Mutating a nanobody against a RutC family protein

The starting design is a 113-residue nanobody whose three binding loops (CDRs) sit across a short helix and neighboring loops of a RutC family protein. All binding effects and structures described here come from computer prediction, not from experiments.

Target: MTSRQNISSGSAFEAQIGYSRAVVTGDWVFVSGTTGYNYSTGDISSDVAEQADQTLTNIAAALKDAGASIEDVVRVRYILPDRDDFPKTWPVLQKWFGNVRPAATMVQSALMKEEMKIEIEVTARKGCGNAADQGPVA

Starting nanobody: QVQLQESGGGLVQAGGSLRLSCAASGNIKKFYEMGWYRQAPGKEREFVAAISVAGLTVYADSVKGRFTISRDNAKNTVYLQMNSLKPEDTAVYYCASGNKKYWGQGTQVTVSS

Co-folded model of the target and the binder:
Amino acid sequence: MTSRQNISSGSAFEAQIGYSRAVVTGDWVFVSGTTGYNYSTGDISSDVAEQADQTLTNIAAALKDAGASIEDVVRVRYILPDRDDFPKTWPVLQKWFGNVRPAATMVQSALMKEEMKIEIEVTARKGCGNAADQGPVA
Amino acid sequence: QVQLQESGGGLVQAGGSLRLSCAASGNIKKFYEMGWYRQAPGKEREFVAAISVAGLTVYADSVKGRFTISRDNAKNTVYLQMNSLKPEDTAVYYCASGNKKYWGQGTQVTVSS
Repeated sequence: MTSRQNISSGSAFEAQIGYSRAVVTGDWVFVSGTTGYNYSTGDISSDVAEQADQTLTNIAAALKDAGASIEDVVRVRYILPDRDDFPKTWPVLQKWFGNVRPAATMVQSALMKEEMKIEIEVTARKGCGNAADQGPVA
Repeated sequence: QVQLQESGGGLVQAGGSLRLSCAASGNIKKFYEMGWYRQAPGKEREFVAAISVAGLTVYADSVKGRFTISRDNAKNTVYLQMNSLKPEDTAVYYCASGNKKYWGQGTQVTVSS
């Protein structure tokens, strides 16, 4: 039996617009697109690599609330208004995903505010990152 | 330590206006999201309006077109302009952070008929 759990950040916008911070169904976790705001201070860095790091920190917290972790991420989408900013994030992406290596898409597109230089969306499957490495089946 | 303090409540006749303020103090420059809620006697607390750090706003249907939420990040203050007040708007009004971790003590708004 597959159940559904909507994970909330507490934001009033969730109820008013009709979205969740994340949705859990069975073993799957779908995290809403996330930007690099620091929830405690309301600040956002002018540096895209720092935004990426804060974004993945925010995503990791949402995954934890959903019963998953960064190691469980199987799919990632990166959205950047300036494609030339993407390589600047690579050291941060390696830090977070270097051992996880999710299937990835990168696109160039405007985001909702000028100061937002990257938005990241992830999908995870609970516990898949904890499995022993079994290597490919020949 | 973050504290929220509401002000601007009072008694007003129907059709009148009030402006509520919510001042934030402590170790925070701005909130990612701020909101106003209200609680009438004998009723559950209900959502009124919210504003994001990016300036997007959402309103409960009962107040759309009459209430306006705004913010002044330099003063760490959020406002609720309440126009065309009705007796049904009588309540204690609370401001809150978007994660609902921090709440003010509330300010009374009473709208007489």

Numbering is sequential along each chain, with no antibody scheme, and residues are the binder's unless marked as the target's.

CDR1 lies along one target loop: I28 touches target T41, K29 meets target D43, K30 forms backbone hydrogen bonds with target T41 and G42, and Y32 rests against target Y37 and Y39. E33 hydrogen bonds to target S11 and the backbone of target A12. It also joins S52, L56 and V58 of CDR2 around the ring of target F13. V53 meets target Y37, A54 meets target K113, and framework residue F47 covers target A12 and Q16. In CDR3, G98 makes a backbone hydrogen bond with target S11.

1. Problem: What does E33->L/L56->F do to the starting design? Solution: It is predicted to bind far more weakly. The variant cannot be placed reliably, so its contacts are unknown. Leucine cannot make the glutamate side chain's hydrogen bonds to target S11 and A12, a plausible cost, but this round does not separate the mutations.

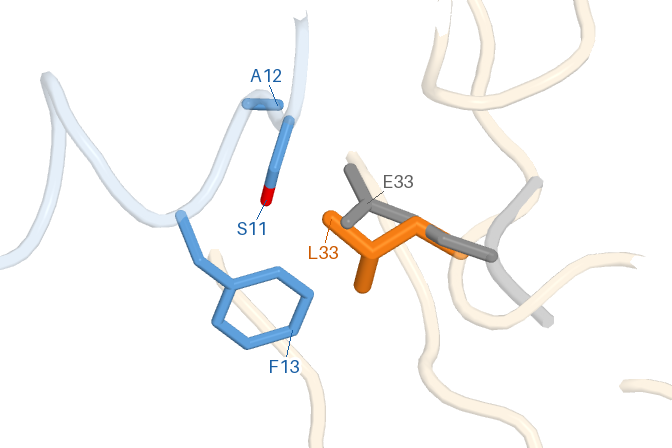
E33->L overlaid on the earlier pose, with the old side chain gray, the new one orange, and target S11, A12 and F13 blue. The close-ups each come from a single predicted structure, whose polar contacts are dashed; some don't hold up in repeat predictions, and the text doesn't count them.

2. Problem: How does Y32->H, a smaller ring in CDR1, fare? Solution: Predicted affinity is lower. Histidine keeps contact with target Y39 but not Y37, and I28 and K30 lose their contacts with target T41. Tyrosine's larger ring may be needed to span both target tyrosines and steady the loop.

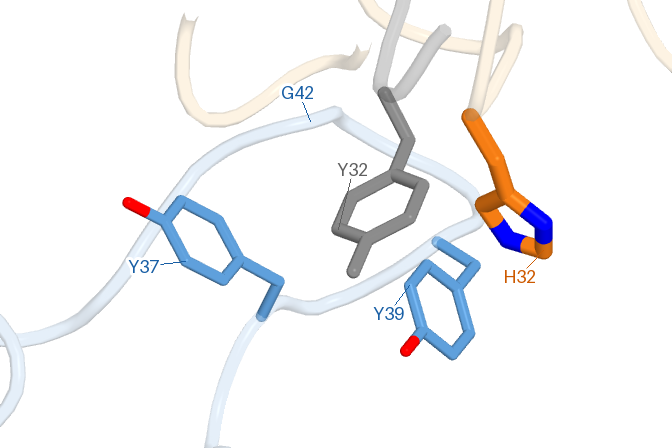
Y32->H beside target Y37, Y39 and G42.

3. Problem: What follows from I28->H/G98->T, in CDR1 and CDR3? Solution: The pair is predicted to be harmless, but brings no gain and is not kept. Histidine touches target T41 as isoleucine did, while threonine loses glycine's backbone bond to target S11. V58 gains target I17 and K30 loses its bond to target T41, so the changes may offset one another.

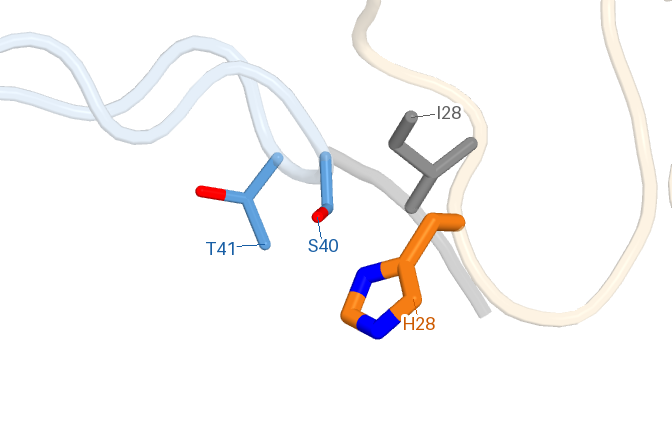
I28->H beside target S40 and T41.

4. Problem: What happens with two arginines, Y32->R/S52->R? Solution: The variant comes out far behind in the prediction, with no dependable placement. Y32 lay against target Y37 and Y39, and S52 against target F13. Long, charged side chains may fit these aromatic surfaces poorly, though neither mutation can be blamed alone.

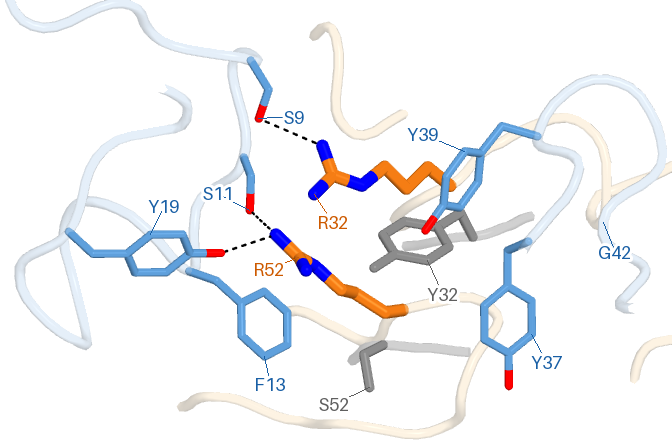
Y32->R/S52->R among target S11, F13, Y37 and Y39.

5. Problem: What does S52->K do by itself? Solution: It is predicted to be harmful. Lysine still touches target F13, and neighboring CDR2 residues gain contacts, but I28 and K30 lose their hold on the target's T41 and G42 stretch. Making room for a side chain longer than serine may pull CDR1 out of position.

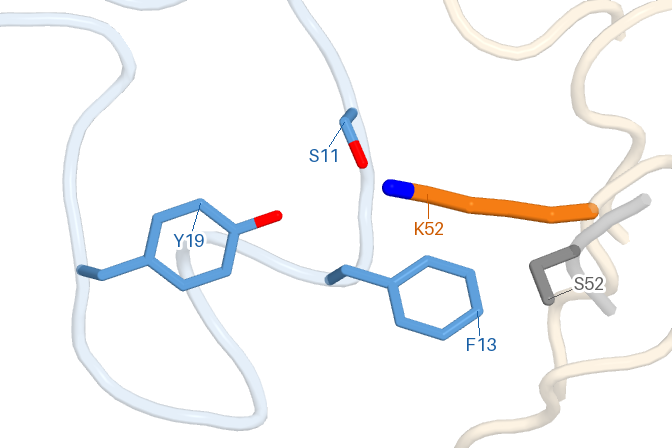
S52->K beside target S11, F13 and Y19.

6. Problem: How does CDR2 respond to V53->N/L56->I? Solution: This is a poorer predicted binder, and its position on the target is uncertain. Asparagine puts a polar amide where valine met target Y37, and isoleucine moves the side-chain branch beside target F13. Either could disturb nonpolar packing.

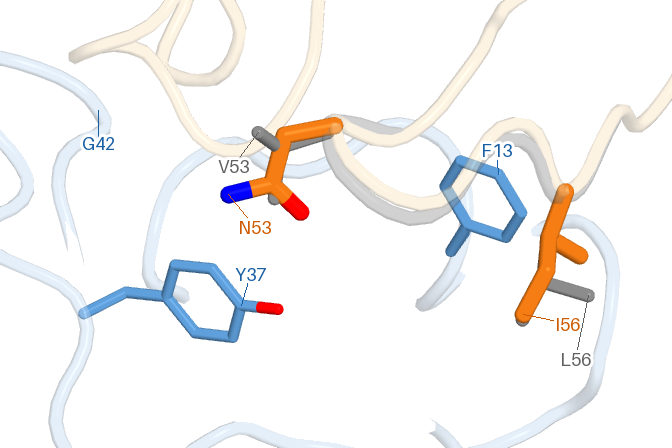
V53->N/L56->I overlaid on the earlier pose, with target F13, Y37 and G42.

7. Problem: What about L56->V/Y59->E, also in CDR2? Solution: The variant is predicted to bind more weakly. Valine still meets target F13, and glutamate only grazes target Q16, as tyrosine did. The contacts do not explain the loss.

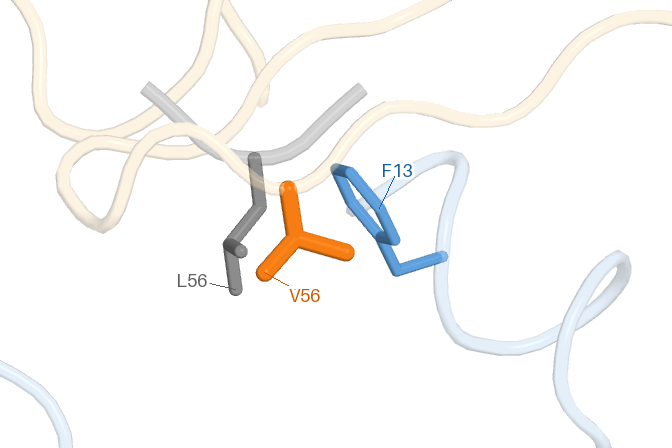
L56->V beside target F13.

8. Problem: What does A54->P do in CDR2? Solution: It is predicted to be helpful and enters the working design. Proline keeps alanine's contact with target K113 and adds target Y37. In CDR1, K30 gains a salt bridge to target D43 and replaces I28 against target T41, while Y32 gains a backbone bond to target Y39. The proline ring probably adds packing surface while stiffening the loop.

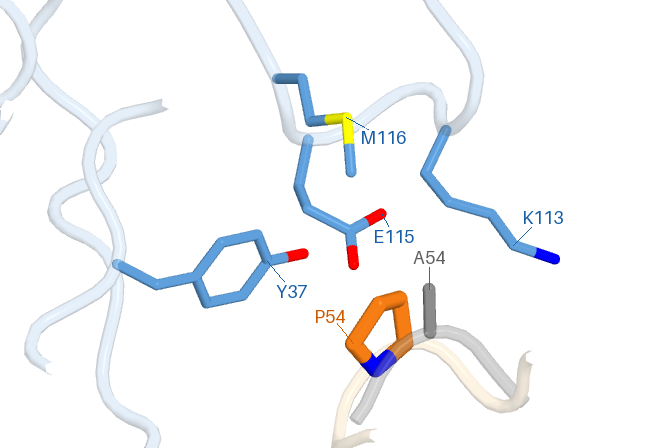
A54->P beside target Y37, K113, E115 and M116.

9. Problem: Where does Y32->N/P54->D leave the working design? Solution: Predicted affinity is much lower, and no trustworthy binding arrangement emerges. Both original rings leaned on target Y37. Small polar replacements probably cover it poorly, even though target K113 offers aspartate a nearby positive charge.

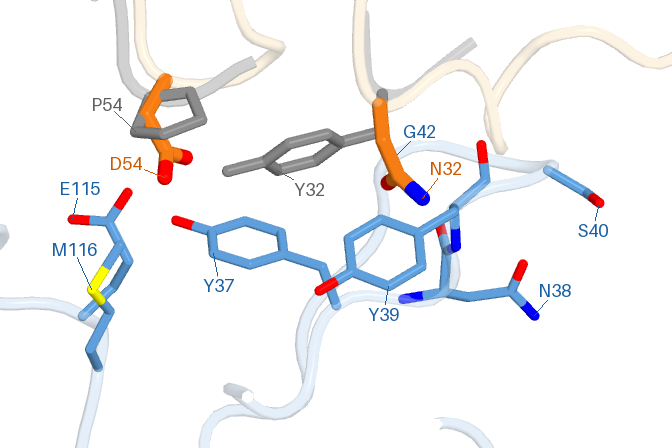
Y32->N/P54->D overlaid on the earlier pose, with target Y37, Y39, E115 and M116.

10. Problem: What comes of F31->Y/I51->L, at the fringe of the interface? Solution: The pair comes out behind in the prediction. Position 31 loses its faint contact with target Y39 and S40, while position 51 still just brushes target F13. Y32 loses target Y37 and its backbone bond to target Y39, suggesting an indirect cost that new contacts from A50 and V53 do not repay.

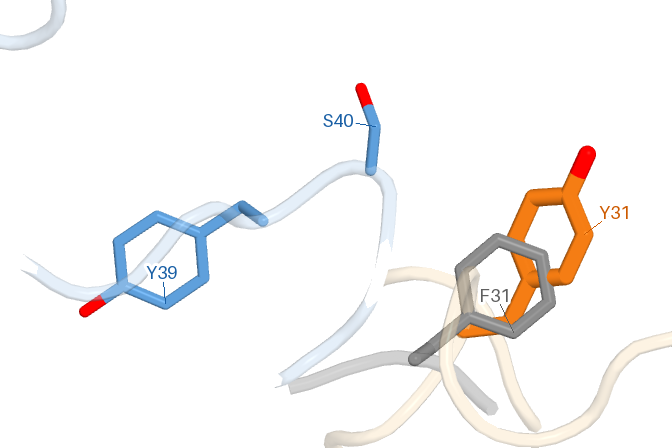
F31->Y with target Y39 and S40.

11. Problem: How does M34->I/L56->F compare? Solution: It is predicted to bind more tightly, and both mutations are kept. Leucine touched target F13 and K113; phenylalanine also reaches target M112 and M116, whose flexible, nonpolar side chains suit an aromatic ring. K29 takes over from K30 at target G42 and D43. Position 34 has no consistent target contact before or after, though it could act indirectly. In hindsight, E33->L looks the likelier culprit in round 1.

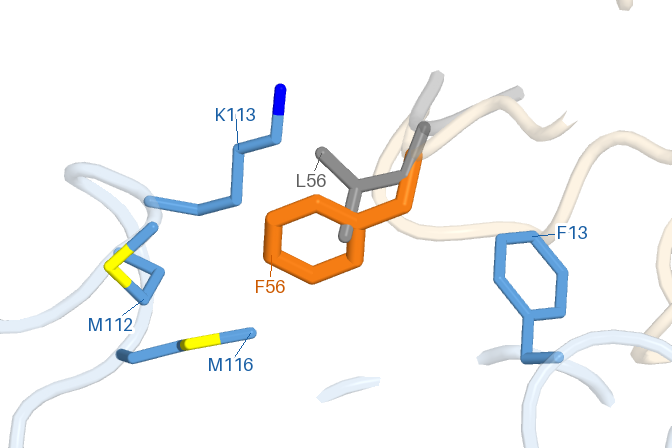
L56->F beside target F13, M112, K113 and M116.

12. Problem: What is the effect of P54->V? Solution: The mutation is predicted to be harmful. Valine touches target M112 and K113 but gives up proline's contacts with target Y37 and M116. The binder shifts, and despite new backbone bonds elsewhere, K29 loses target G42 and D43. Nonpolar character alone seems unable to replace proline's shape.

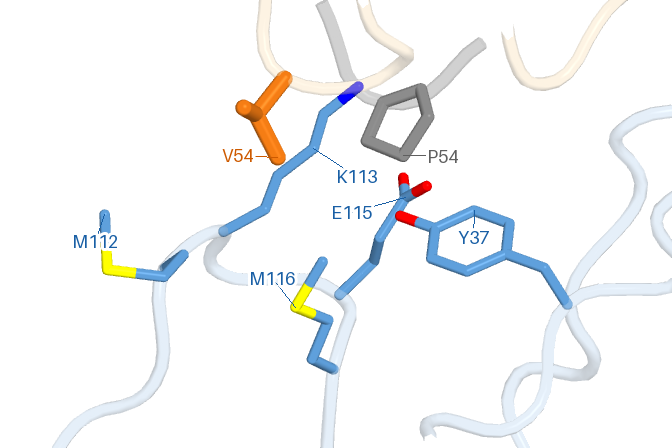
P54->V with target Y37, M112, K113 and M116.

13. Problem: What happens when P54->A restores the starting residue? Solution: Predicted affinity is lower. Alanine stays against target K113 and adds a backbone hydrogen bond there, but misses target Y37 and M116. F56 also loses target M116, and K29 its salt bridge. As in round 8, proline appears to support contacts beyond its own.

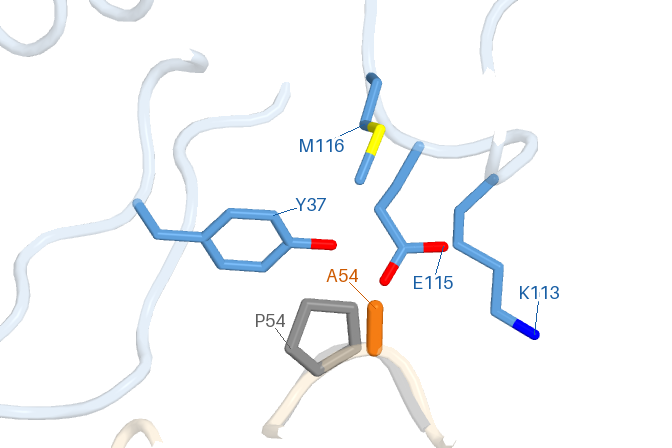
P54->A with target Y37, K113, E115 and M116.

14. Problem: How does CDR1 take Y32->D? Solution: The result is a poorer predicted binder. Tyrosine lay against target Y37 and Y39, whereas aspartate only skims the latter. K29 lets go of target G42 and D43, although K30 picks up the salt bridge. A short, charged side chain seems a poor match for two aromatic rings.

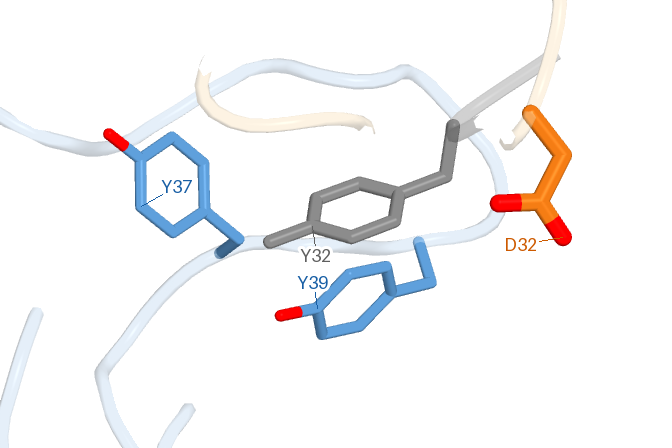
Y32->D beside target Y37 and Y39.

15. Problem: What does T57->S/G98->L do, across CDR2 and CDR3? Solution: It comes out ahead in the prediction and becomes the working design. By this stage G98 only grazes target G10, whereas leucine rests against target S11. N99 gains a backbone bond to target G10 as K100 loses its bond there, and V58 reaches target I17. Position 57 remains marginal to target F13, so leucine is the likelier contributor, though it is not tested alone.

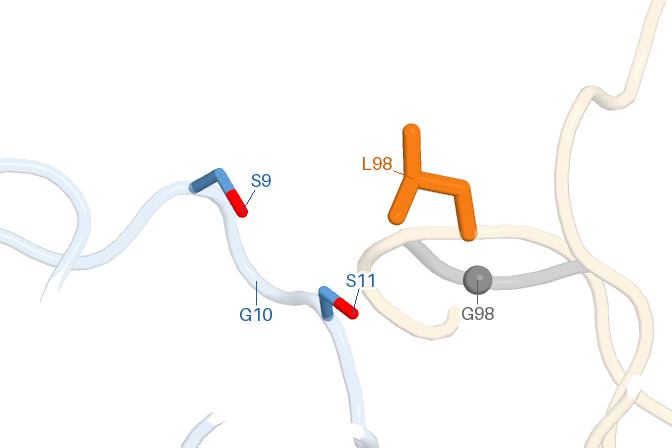
G98->L beside target S9, G10 and S11.

16. Problem: What does E33->D, the same charge on a shorter side chain, change? Solution: The variant is predicted to bind far more weakly. Aspartate keeps the hydrogen bond to target S11 but loses the one to the target's A12 backbone, along with contact with target F13. K29's salt bridge and Y32's contact with target Y37 also go. Glutamate's reach appears to matter, beyond its charge.

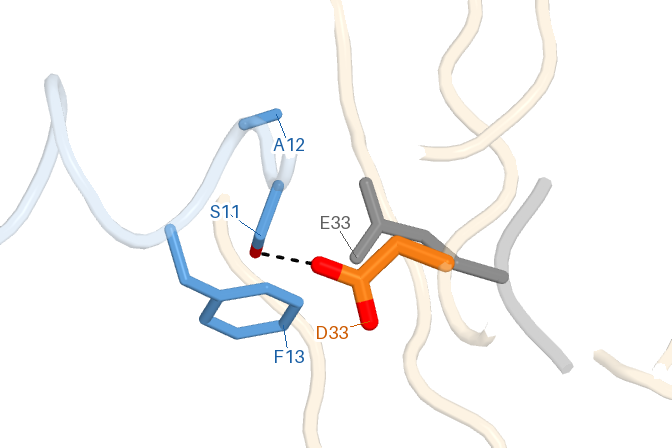
E33->D beside target S11, A12 and F13.

17. Problem: How does S57->G fare in CDR2? Solution: Predicted affinity is lower. Both residues only brush target F13, so the contacts offer no explanation. Glycine might loosen the backbone between F56 and V58.

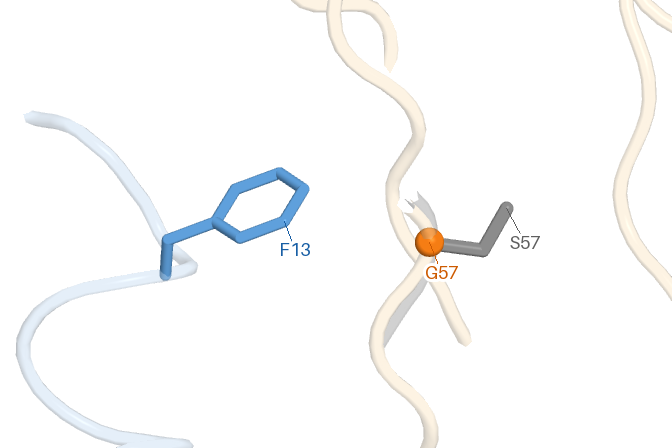
S57->G with target F13.

18. Problem: What results from G55->F in the same loop? Solution: It is predicted to be very harmful. Glycine lightly touched target K113, while phenylalanine finds no lasting partner. P54 gains a backbone bond to target K113 but loses target M116. These modest changes hardly explain so large a drop; the turn may need a backbone shape that glycine adopts most easily.

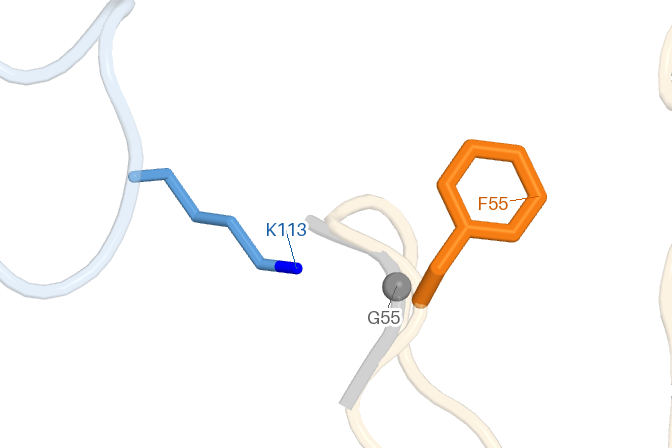
G55->F with target K113.

The best design is the one from round 15, carrying M34->I/A54->P/L56->F/T57->S/G98->L. It is a far better predicted binder than the start, and its interface is modelled with confidence.

Final nanobody: QVQLQESGGGLVQAGGSLRLSCAASGNIKKFYEIGWYRQAPGKEREFVAAISVPGFSVYADSVKGRFTISRDNAKNTVYLQMNSLKPEDTAVYYCASLNKKYWGQGTQVTVSS

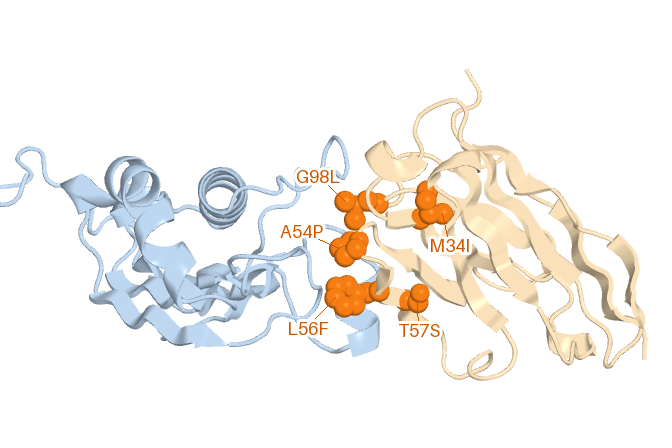
The final complex, with the target pale blue, the binder pale orange, and side chains that differ from the start as orange spheres.

The predictions favor a binder that covers this target's exposed aromatic and methionine side chains. Around target F13, that means a small S52, a nonpolar V58 and an aromatic F56 that also reaches target M112 and M116. Around target Y37, it means a nonpolar V53, a rigid P54 and the full ring of Y32, which spans to target Y39. F47 covers the target helix, and L98 lies against target S11.

The favored polar contacts are a full-length glutamate at 33, bonding to target S11 and A12, a lysine at 29 paired with target D43, and the N99 backbone bonded to target G10. The predictions argue against shortening E33, putting smaller or charged residues at 32, placing long positive side chains at 52, or replacing P54. They also favor keeping G55 free of bulk and avoiding glycine at 57, even though both positions hardly meet the target.